# Shaping a Minibinder to the Surface of FixJ

A protein surface made of small nonpolar side chains and exposed backbone poses a double problem. A binder must fit closely enough to exclude water, yet supply partners for the polar groups it buries. One such surface lies on the transcriptional regulatory protein FixJ from Hartmannibacter diazotrophicus, where an alanine-rich helix adjoins a proline-containing loop.

Target sequence: MKIAVIEDDAAVADALVALCAAGGCDLQRFHSAEAFLATVKLDEIDVVVVDLGLPGISGREVIQRLQDIPDGPRVVVISGKSDREIRHELRGLHQTQFLRKPPTGDWLGEIIPSAK

Starting minibinder, 81 residues: MLIKYDPGKPREENVKNAKKQAEQMSDEELKEAYEKFKKEVDERVRKKQAEKEDKFSDEEWLLFLIYNVVAFVYREREEEQ

A model of the two together, with the target as the first chain:
Amino acid sequence: MKIAVIEDDAAVADALVALCAAGGCDLQRFHSAEAFLATVKLDEIDVVVVDLGLPGISGREVIQRLQDIPDGPRVVVISGKSDREIRHELRGLHQTQFLRKPPTGDWLGEIIPSAK
Amino acid sequence: MLIKYDPGKPREENVKNAKKQAEQMSDEELKEAYEKFKKEVDERVRKKQAEKEDKFSDEEWLLFLIYNVVAFVYREREEEQ
């Protein structure tokens, strides 16, 4: 399983790297949406973890582009925003998987769901 | 039985070692470790929310990461049964 992470916070990205390595997954980090869109080969990516709070090209725009791809990667959103802010920012999109900041819950379980 | 870790070591090394320790536990020991770390993480998150603080310290990150790998091993064993 290959995972792309779009996150500008080094502490969060480092945590995701450590978790995905422990889960037996390959992880590629992108510091910005611009870097991700310029270089990624989406047919090689199974999951994209994207921060809503990105400077520049927004997490919303990334999510929208990814949802337009037939057989595209699964999208997991990471955010420290309130539920109200998230609903507002993602209005009109179908997005159901979230990692919260401050970190709580089972991040690895959201990224690598049970095969059963 | 508790997962041993050293905050003075690199985060990735502690996480790798924690997973290895969890894999070596009996089913009963693993369940106990899972419940212990879940409780500790939940308490730390509750305290952060009460203080309106959204940043984890290095130790809090390590605890969260250890919880996640213990939970991963625990889920894999439950699915094998």
């Amino acid at each position: 399983m290959k995972i792309a992470v779009i996150e500008d916070d080094a502490a969060v990205a480092d945590a995701l790297v450590a978790l995905c390595a422990a889960g037996g997954c390959d992880l590629q980090r992108f510091h910005s949406a611009e870097a991700f869109l310029a270089t990624v080969k989406l047919d090689e990516i199974d999951v994209v973890v994207v921060d809503l709070g990105l400077p520049g090209i927004s997490g919303r725009e990334v999510i929208q582009r990814l949802q337009d791809i037939p057989d595209g990667p699964r999208v997991v959103v990471i955010s420290g925003k309130s539920d109200r802010e998230i609903r507002h920012e993602l209005r009109g999109l179908h997005q159901t998987q979230f990692l919260r900041k401050p970190p709580t819950g089972d991040w690895l379980g959201e990224i690598i769901p049970s095969a059963k | 039985m508790l997962i041993k870790y050293d905050p003075g070591k690199p985060r990735e090394e502690n996480v790798k070692n924690a997973k290895k320790q969890a894999e070596q536990m009996s089913d009963e020991e693993l369940k106990e470790a899972y419940e212990k770390f879940k409780k500790e993480v939940d308490e730390r998150v509750r305290k952060k929310q009460a203080e309106k603080e959204d940043k984890f310290s290095d130790e809090e990150w390590l605890l969260f990461l250890i919880y996640n790998v213990v939970a991963f091993v625990y889920r894999e064993r439950e699915e094998e049964q």

None of these binders was made or assayed, so every structure and binding effect described here is a prediction.

The starting design met FixJ mainly through its third helix. Each trial introduced mutations into the baseline, the best design up to that point. Mutations always refer to the binder, and FixJ residues are labelled as the target's.

## Trial 1. Position 19

Changing lysine 19 to methionine, in the first helix, left predicted affinity essentially unchanged. Methionine still rested on target Ala22 but could not reproduce lysine's hydrogen bond to that residue's backbone. New packing elsewhere, including binder Val15 against target Ala18, may have compensated. The starting design remained the baseline.

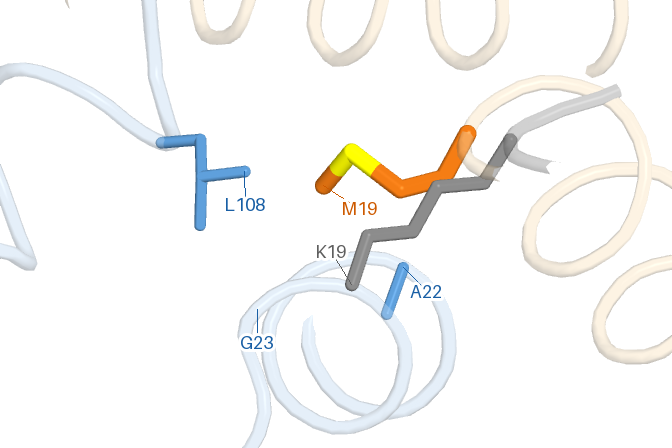
Lysine 19 to methionine near target Ala22, Gly23 and Leu108, with the old side chain gray, the new one orange and target residues blue. Each close-up shows one of several predicted models, with close polar atoms joined by dashes; the text counts only contacts that most of the models share.

## Trial 2. Positions 11, 56, 65 and 71

Arginine 11 to proline, phenylalanine 56 to glutamine, leucine 65 to valine and alanine 71 to lysine together gave far lower predicted affinity. No reliable binding orientation emerged. Binder Phe56 had covered target Pro102 and Pro103, and binder Leu65 had met target Ala15 and Leu19. Weakening both nonpolar patches while putting proline into a helix offered several inseparable explanations.

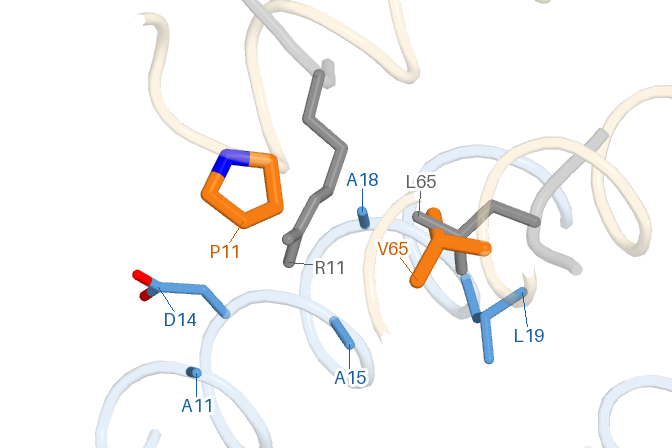
Leucine 65 to valine and arginine 11 to proline near target Ala11, Ala15 and Leu19.

## Trial 3. Positions 64 and 68

With phenylalanine 64 changed to proline and asparagine 68 to isoleucine, the design was expected to be a much weaker binder. The complex could not be modelled with confidence. Binder Phe64 had lain against target Pro103, Thr104 and Trp107, while binder Asn68 hydrogen-bonded to the backbone of target Trp107 and Leu108. Isoleucine's side chain cannot form such bonds, and proline probably disturbed the third helix.

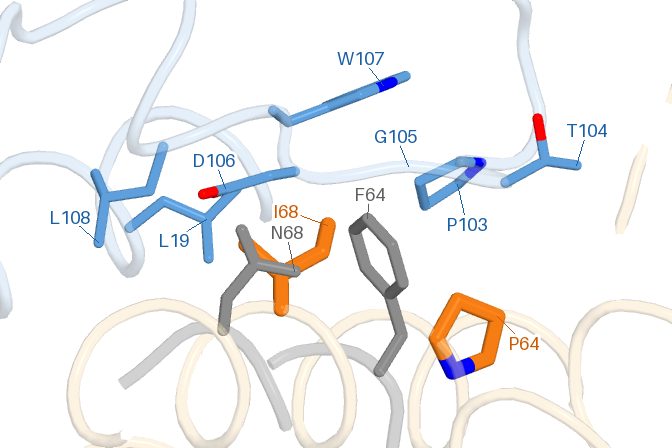
Asparagine 68 to isoleucine and phenylalanine 64 to proline near target Pro103, Trp107 and Leu108.

## Trial 4. Positions 68 and 79

Asparagine 68 to proline, paired with glutamate 79 to alanine, lowered predicted affinity sharply. Again the binder found no dependable placement. The mutations removed both the asparagine's backbone recognition and the glutamate's hydrogen bond to target Ser114. Proline, which lacks the amide hydrogen needed within a helix, was the likelier cause.

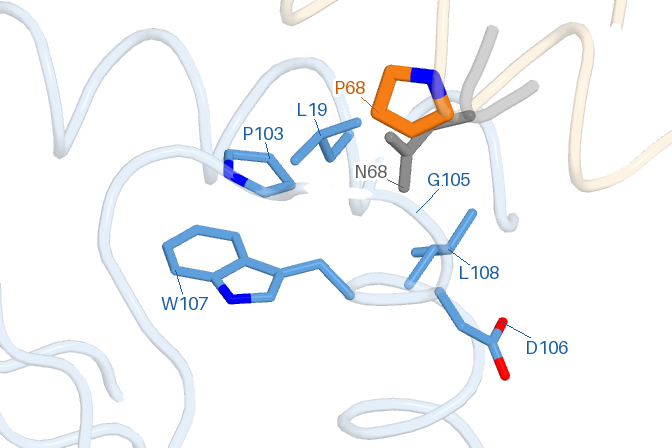
Asparagine 68 to proline near target Leu19, Trp107 and Leu108.

## Trial 5. Positions 67 and 72

Predicted affinity was higher after changing tyrosine 67 to glutamine and phenylalanine 72 to histidine, both in the third helix. Tyrosine had only grazed target Gly105, whereas glutamine hydrogen-bonded to its backbone. Histidine preserved the contact with target Leu108 and added one with target Gly23. Polar side chains plausibly suited the exposed backbone here, although neither mutation could be credited alone. This design became the baseline.

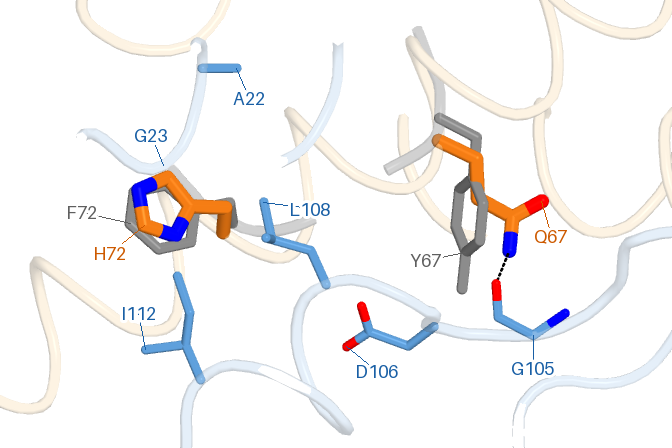
Phenylalanine 72 to histidine and tyrosine 67 to glutamine near target Gly23, Gly105 and Leu108.

## Trial 6. Positions 45 and 67

Valine 45 to proline with glutamine 67 to histidine produced what was expected to be a weaker binder. In the second helix, proline largely gave up valine's packing on target Thr104. Histidine lost the hydrogen bond to target Gly105, suggesting that a polar group also needed suitable reach and geometry.

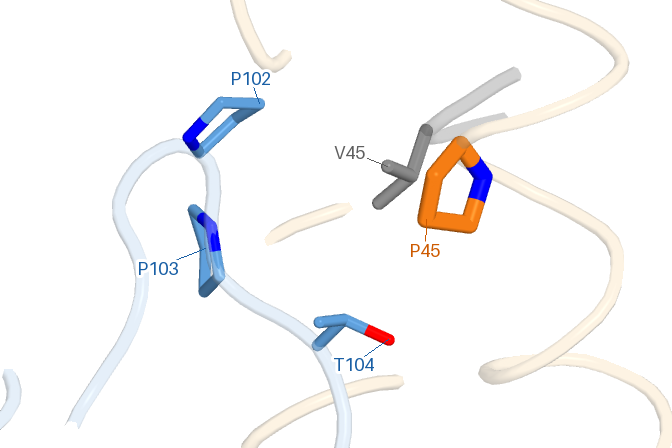
Valine 45 to proline near target Pro102, Pro103 and Thr104.

## Trial 7. Positions 19 and 75

Changing lysine 19 to alanine and arginine 75 to lysine reduced predicted affinity. Binder Lys75 maintained the salt bridge to target Asp106, but alanine was too short to reach target Ala22. Binder Gln67 also lost its hydrogen bond, and binder His72 left target Gly23. Retaining the charge pair was therefore not enough to preserve the surrounding interface.

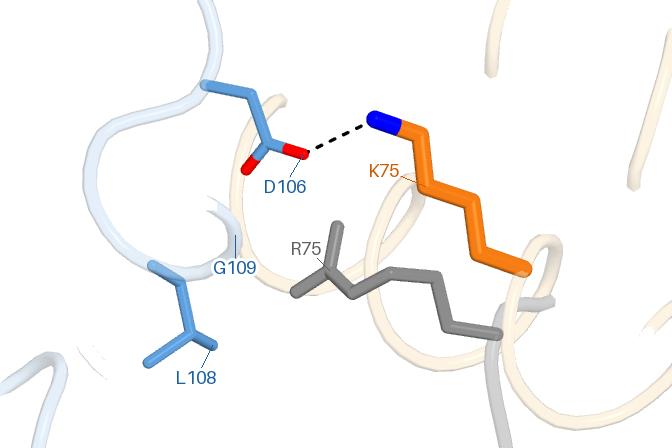
Arginine 75 to lysine near target Asp106, Leu108 and Gly109.

## Trial 8. Positions 40, 65, 67 and 72

Combining glutamate 40 to lysine, leucine 65 to phenylalanine, glutamine 67 to tyrosine and histidine 72 to phenylalanine made predicted affinity far lower. No credible complex was obtained. The last two mutations undid trial 5, and position 40 had made no lasting target contact. Suspicion thus fell on binder Phe65, a bulky ring where leucine had fitted against target Ala15, Ala18 and Leu19.

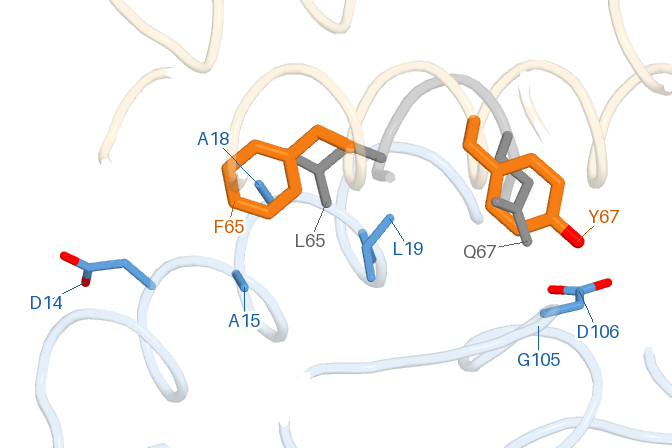
Leucine 65 to phenylalanine and glutamine 67 to tyrosine near target Ala15, Leu19 and Gly105.

## Trial 9. Position 75

Arginine 75 to methionine was expected to give a weaker binder. Methionine offered length without charge, and the salt bridge with target Asp106 dwindled to a glancing contact. The aromatic residues at binder positions 56, 61 and 64 also lost some packing, suggesting that the charge pair helped seat the binder.

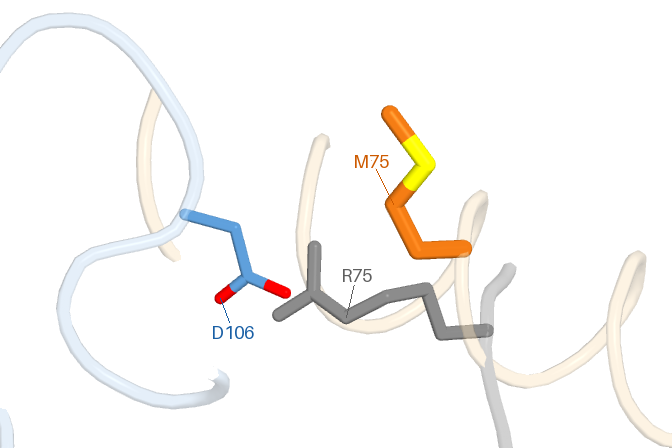
Arginine 75 to methionine near target Asp106, with the old binder laid onto the new pose.

## Trial 10. Position 75

Predicted affinity was lower when arginine 75 was changed to alanine. The short side chain made no sustained target contact, and the salt bridge disappeared without other contact changes. Together with the methionine result, this supported a need for positive charge opposite target Asp106.

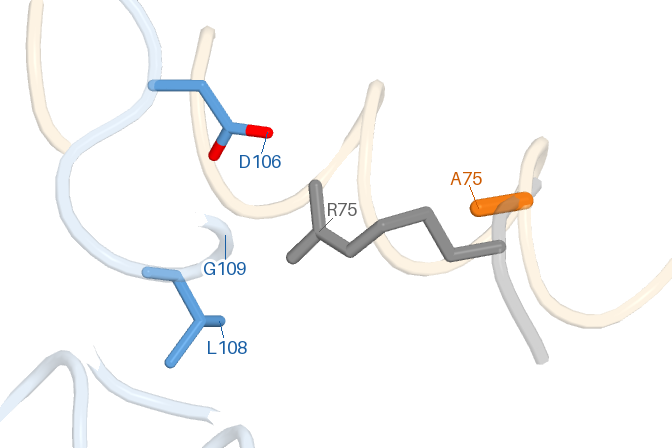
Arginine 75 to alanine near target Asp106, Leu108 and Gly109.

## Trial 11. Positions 49 and 64

Glutamine 49 to methionine and phenylalanine 64 to tyrosine together lowered predicted affinity. Position 49 remained peripheral. Tyrosine lay on target Pro102 and Pro103, abandoning target Thr104 and Trp107 as the binder shifted, and binder Trp61 also lost target Trp107. The added hydroxyl may have been awkward to accommodate on this largely nonpolar patch.

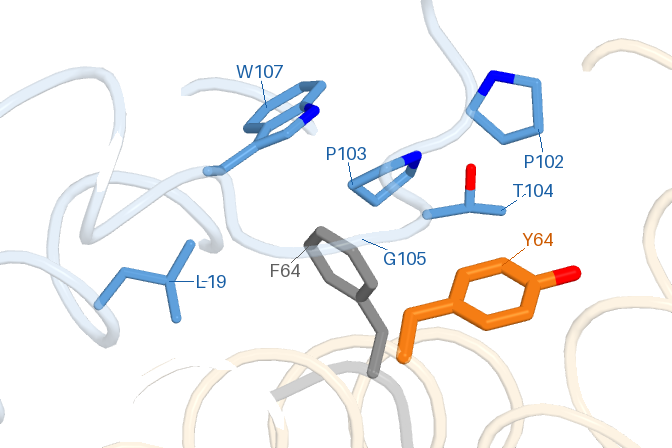
Phenylalanine 64 to tyrosine near target Pro102, Pro103, Thr104 and Trp107.

## Trial 12. Positions 68 and 72

The design carrying asparagine 68 to glycine and histidine 72 to phenylalanine was expected to be a far weaker binder. Binder Phe72 still packed against target Leu108 and its neighbors. Glycine, however, forfeited asparagine's hydrogen bonds to the backbone of target Gly105, Trp107 and Leu108, along with its packing on target Leu19. Since the starting design had tolerated Phe72, losing asparagine probably mattered more.

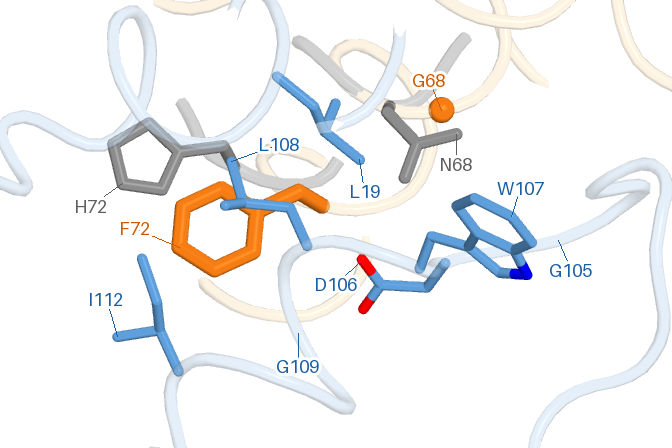
Asparagine 68 to glycine and histidine 72 to phenylalanine near target Gly105, Trp107 and Leu108.

## Trial 13. Positions 64, 65, 75 and 79

Phenylalanine 64 to lysine, leucine 65 to aspartate, arginine 75 to lysine and glutamate 79 to leucine caused a large fall in predicted affinity. The binder's placement became uncertain. The first two mutations put charges where hydrocarbon had covered target Trp107 and Leu19. Stripping water from charged groups is costly, which offered a likely explanation.

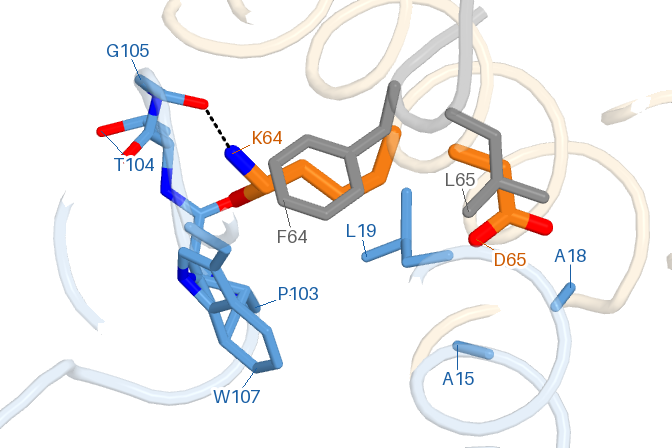
Phenylalanine 64 to lysine and leucine 65 to aspartate near target Ala15, Leu19 and Trp107.

## Trial 14. Position 11

Arginine 11 to lysine, in the first helix, raised predicted affinity. Arginine had only skimmed the target's alanine-rich helix, whereas lysine packed against target Asp14 and Ala15, and binder Val15 gained contact with target Ala18. With charge conserved, the slimmer side chain probably allowed a closer fit. The baseline now included Lys11, Gln67 and His72.

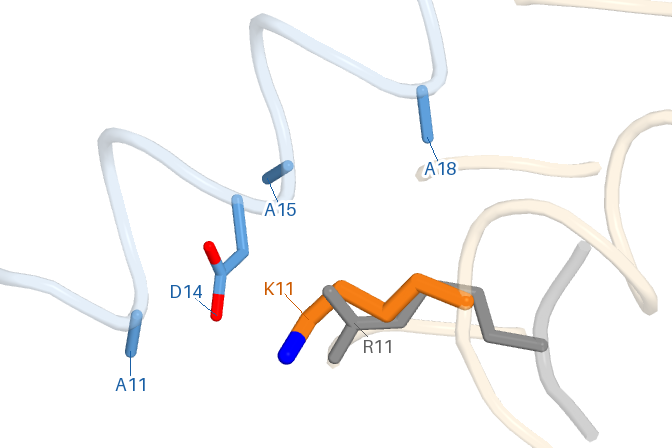
Arginine 11 to lysine near target Ala11, Asp14, Ala15 and Ala18.

## Trial 15. Position 56

A weaker binder was expected from phenylalanine 56 to tyrosine, in the loop before the third helix. The ring moved from target Pro103 to Pro102, and the binder shifted. Binder Lys11 lost its packing, and binder Lys19 its hydrogen bond to target Ala22. These distant losses apparently outweighed the contacts gained.

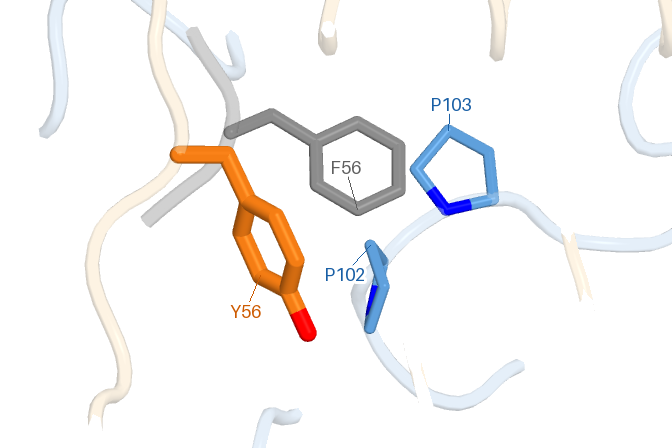
Phenylalanine 56 to tyrosine near target Pro102 and Pro103.

## Trial 16. Position 12

Glutamate 12 to isoleucine made no appreciable difference to predicted affinity. Isoleucine kept the first helix in contact with target Ala18 and also reached target Ala21. Although hydrocarbon suited these alanines, the extra contact brought no clear benefit, and the baseline was retained.

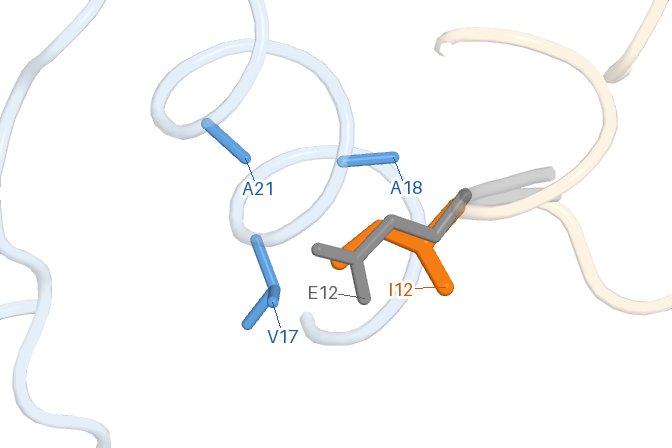
Glutamate 12 to isoleucine near target Val17, Ala18 and Ala21.

## Trial 17. Positions 12, 56, 64 and 76

Glutamate 12 to isoleucine, phenylalanine 56 to tyrosine, phenylalanine 64 to leucine and glutamate 76 to lysine together gave higher predicted affinity. The binder shifted, placing its Ile12 on target Val17 and Ala18, its Tyr56 on target Pro102, and its Leu64 on target Pro102 and Pro103. Unlike the glutamate before it, binder Lys76 engaged the target, hydrogen-bonding to the backbone of Ala115. Binder Lys19 switched its hydrogen bond from target Ala22 to Lys116, while binder Lys11 lost its packing.

Alone, Ile12 had been neutral and Tyr56 unfavorable. The gain therefore probably depended on Leu64, Lys76 or their interplay with the others in the new orientation. All four mutations entered the baseline.

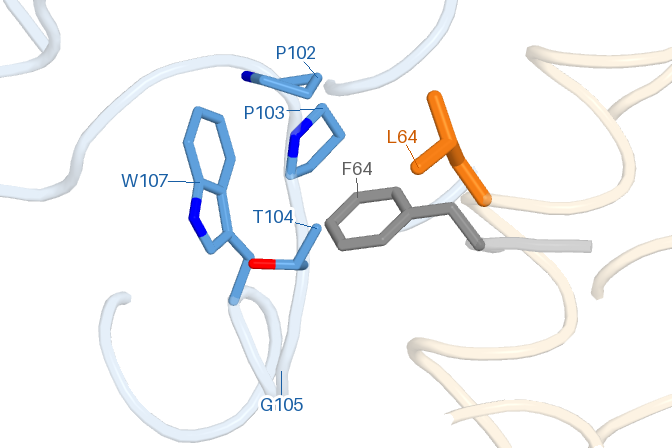
Phenylalanine 64 to leucine near target Pro102, Pro103, Thr104 and Trp107.

## Trial 18. Position 65

Leucine 65 to phenylalanine made predicted affinity much lower. The ring touched target Ala15 but lost target Leu19, and binder Asn68 no longer packed on target Trp107. Consistent with trial 8, this position seemed to require leucine's shape as well as its hydrophobicity.

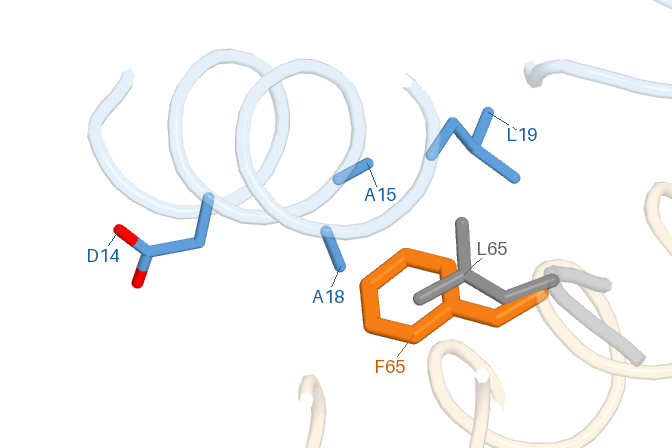
Leucine 65 to phenylalanine near target Ala15, Ala18 and Leu19.

## The resulting design

The best design was that of trial 17, which had a confidently modelled interface and was expected to be a far stronger binder than the start. It carried Lys11, Ile12, Tyr56, Leu64, Gln67, His72 and Lys76.

Final sequence: MLIKYDPGKPKIENVKNAKKQAEQMSDEELKEAYEKFKKEVDERVRKKQAEKEDKYSDEEWLLLLIQNVVAHVYRKREEEQ

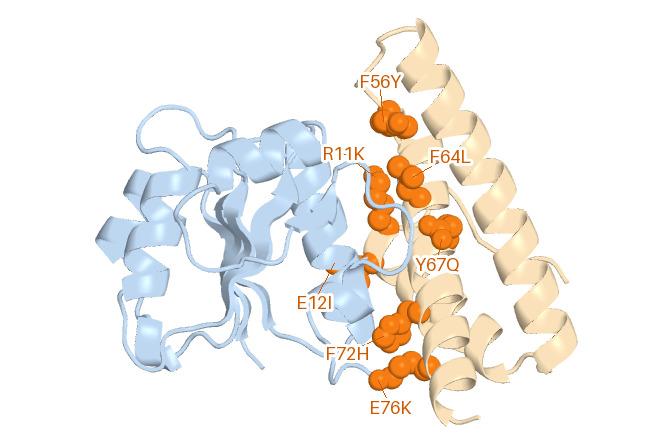
The whole final complex, with the target pale blue, the binder pale orange and side chains that differ from the start as orange spheres.

## What FixJ wanted from a binder

The predictions favored a closely fitted nonpolar center. Binder Leu65 covered target Ala15 and Leu19, Leu64 lay on the target's prolines, and Trp61, never varied, bridged the two regions. Binder Ile12 and Tyr56 extended this surface but were favored only as part of a combination.

Beside that center, the predictions favored side chains that could hydrogen-bond to target backbone: Gln67 at target Gly105, Asn68 at target Pro103, Gly105 and Trp107, and His72, Lys76 and Lys19 toward the target's C-terminus. Position 75 called for a positive charge, with arginine pairing with target Asp106 and, in the final design, Glu110.

The changes to avoid were an aromatic ring at position 65 and a neutral residue at 75. Evidence from combined mutations also argued against replacing Asn68, charging positions 64 and 65, or putting proline into the contacting helices.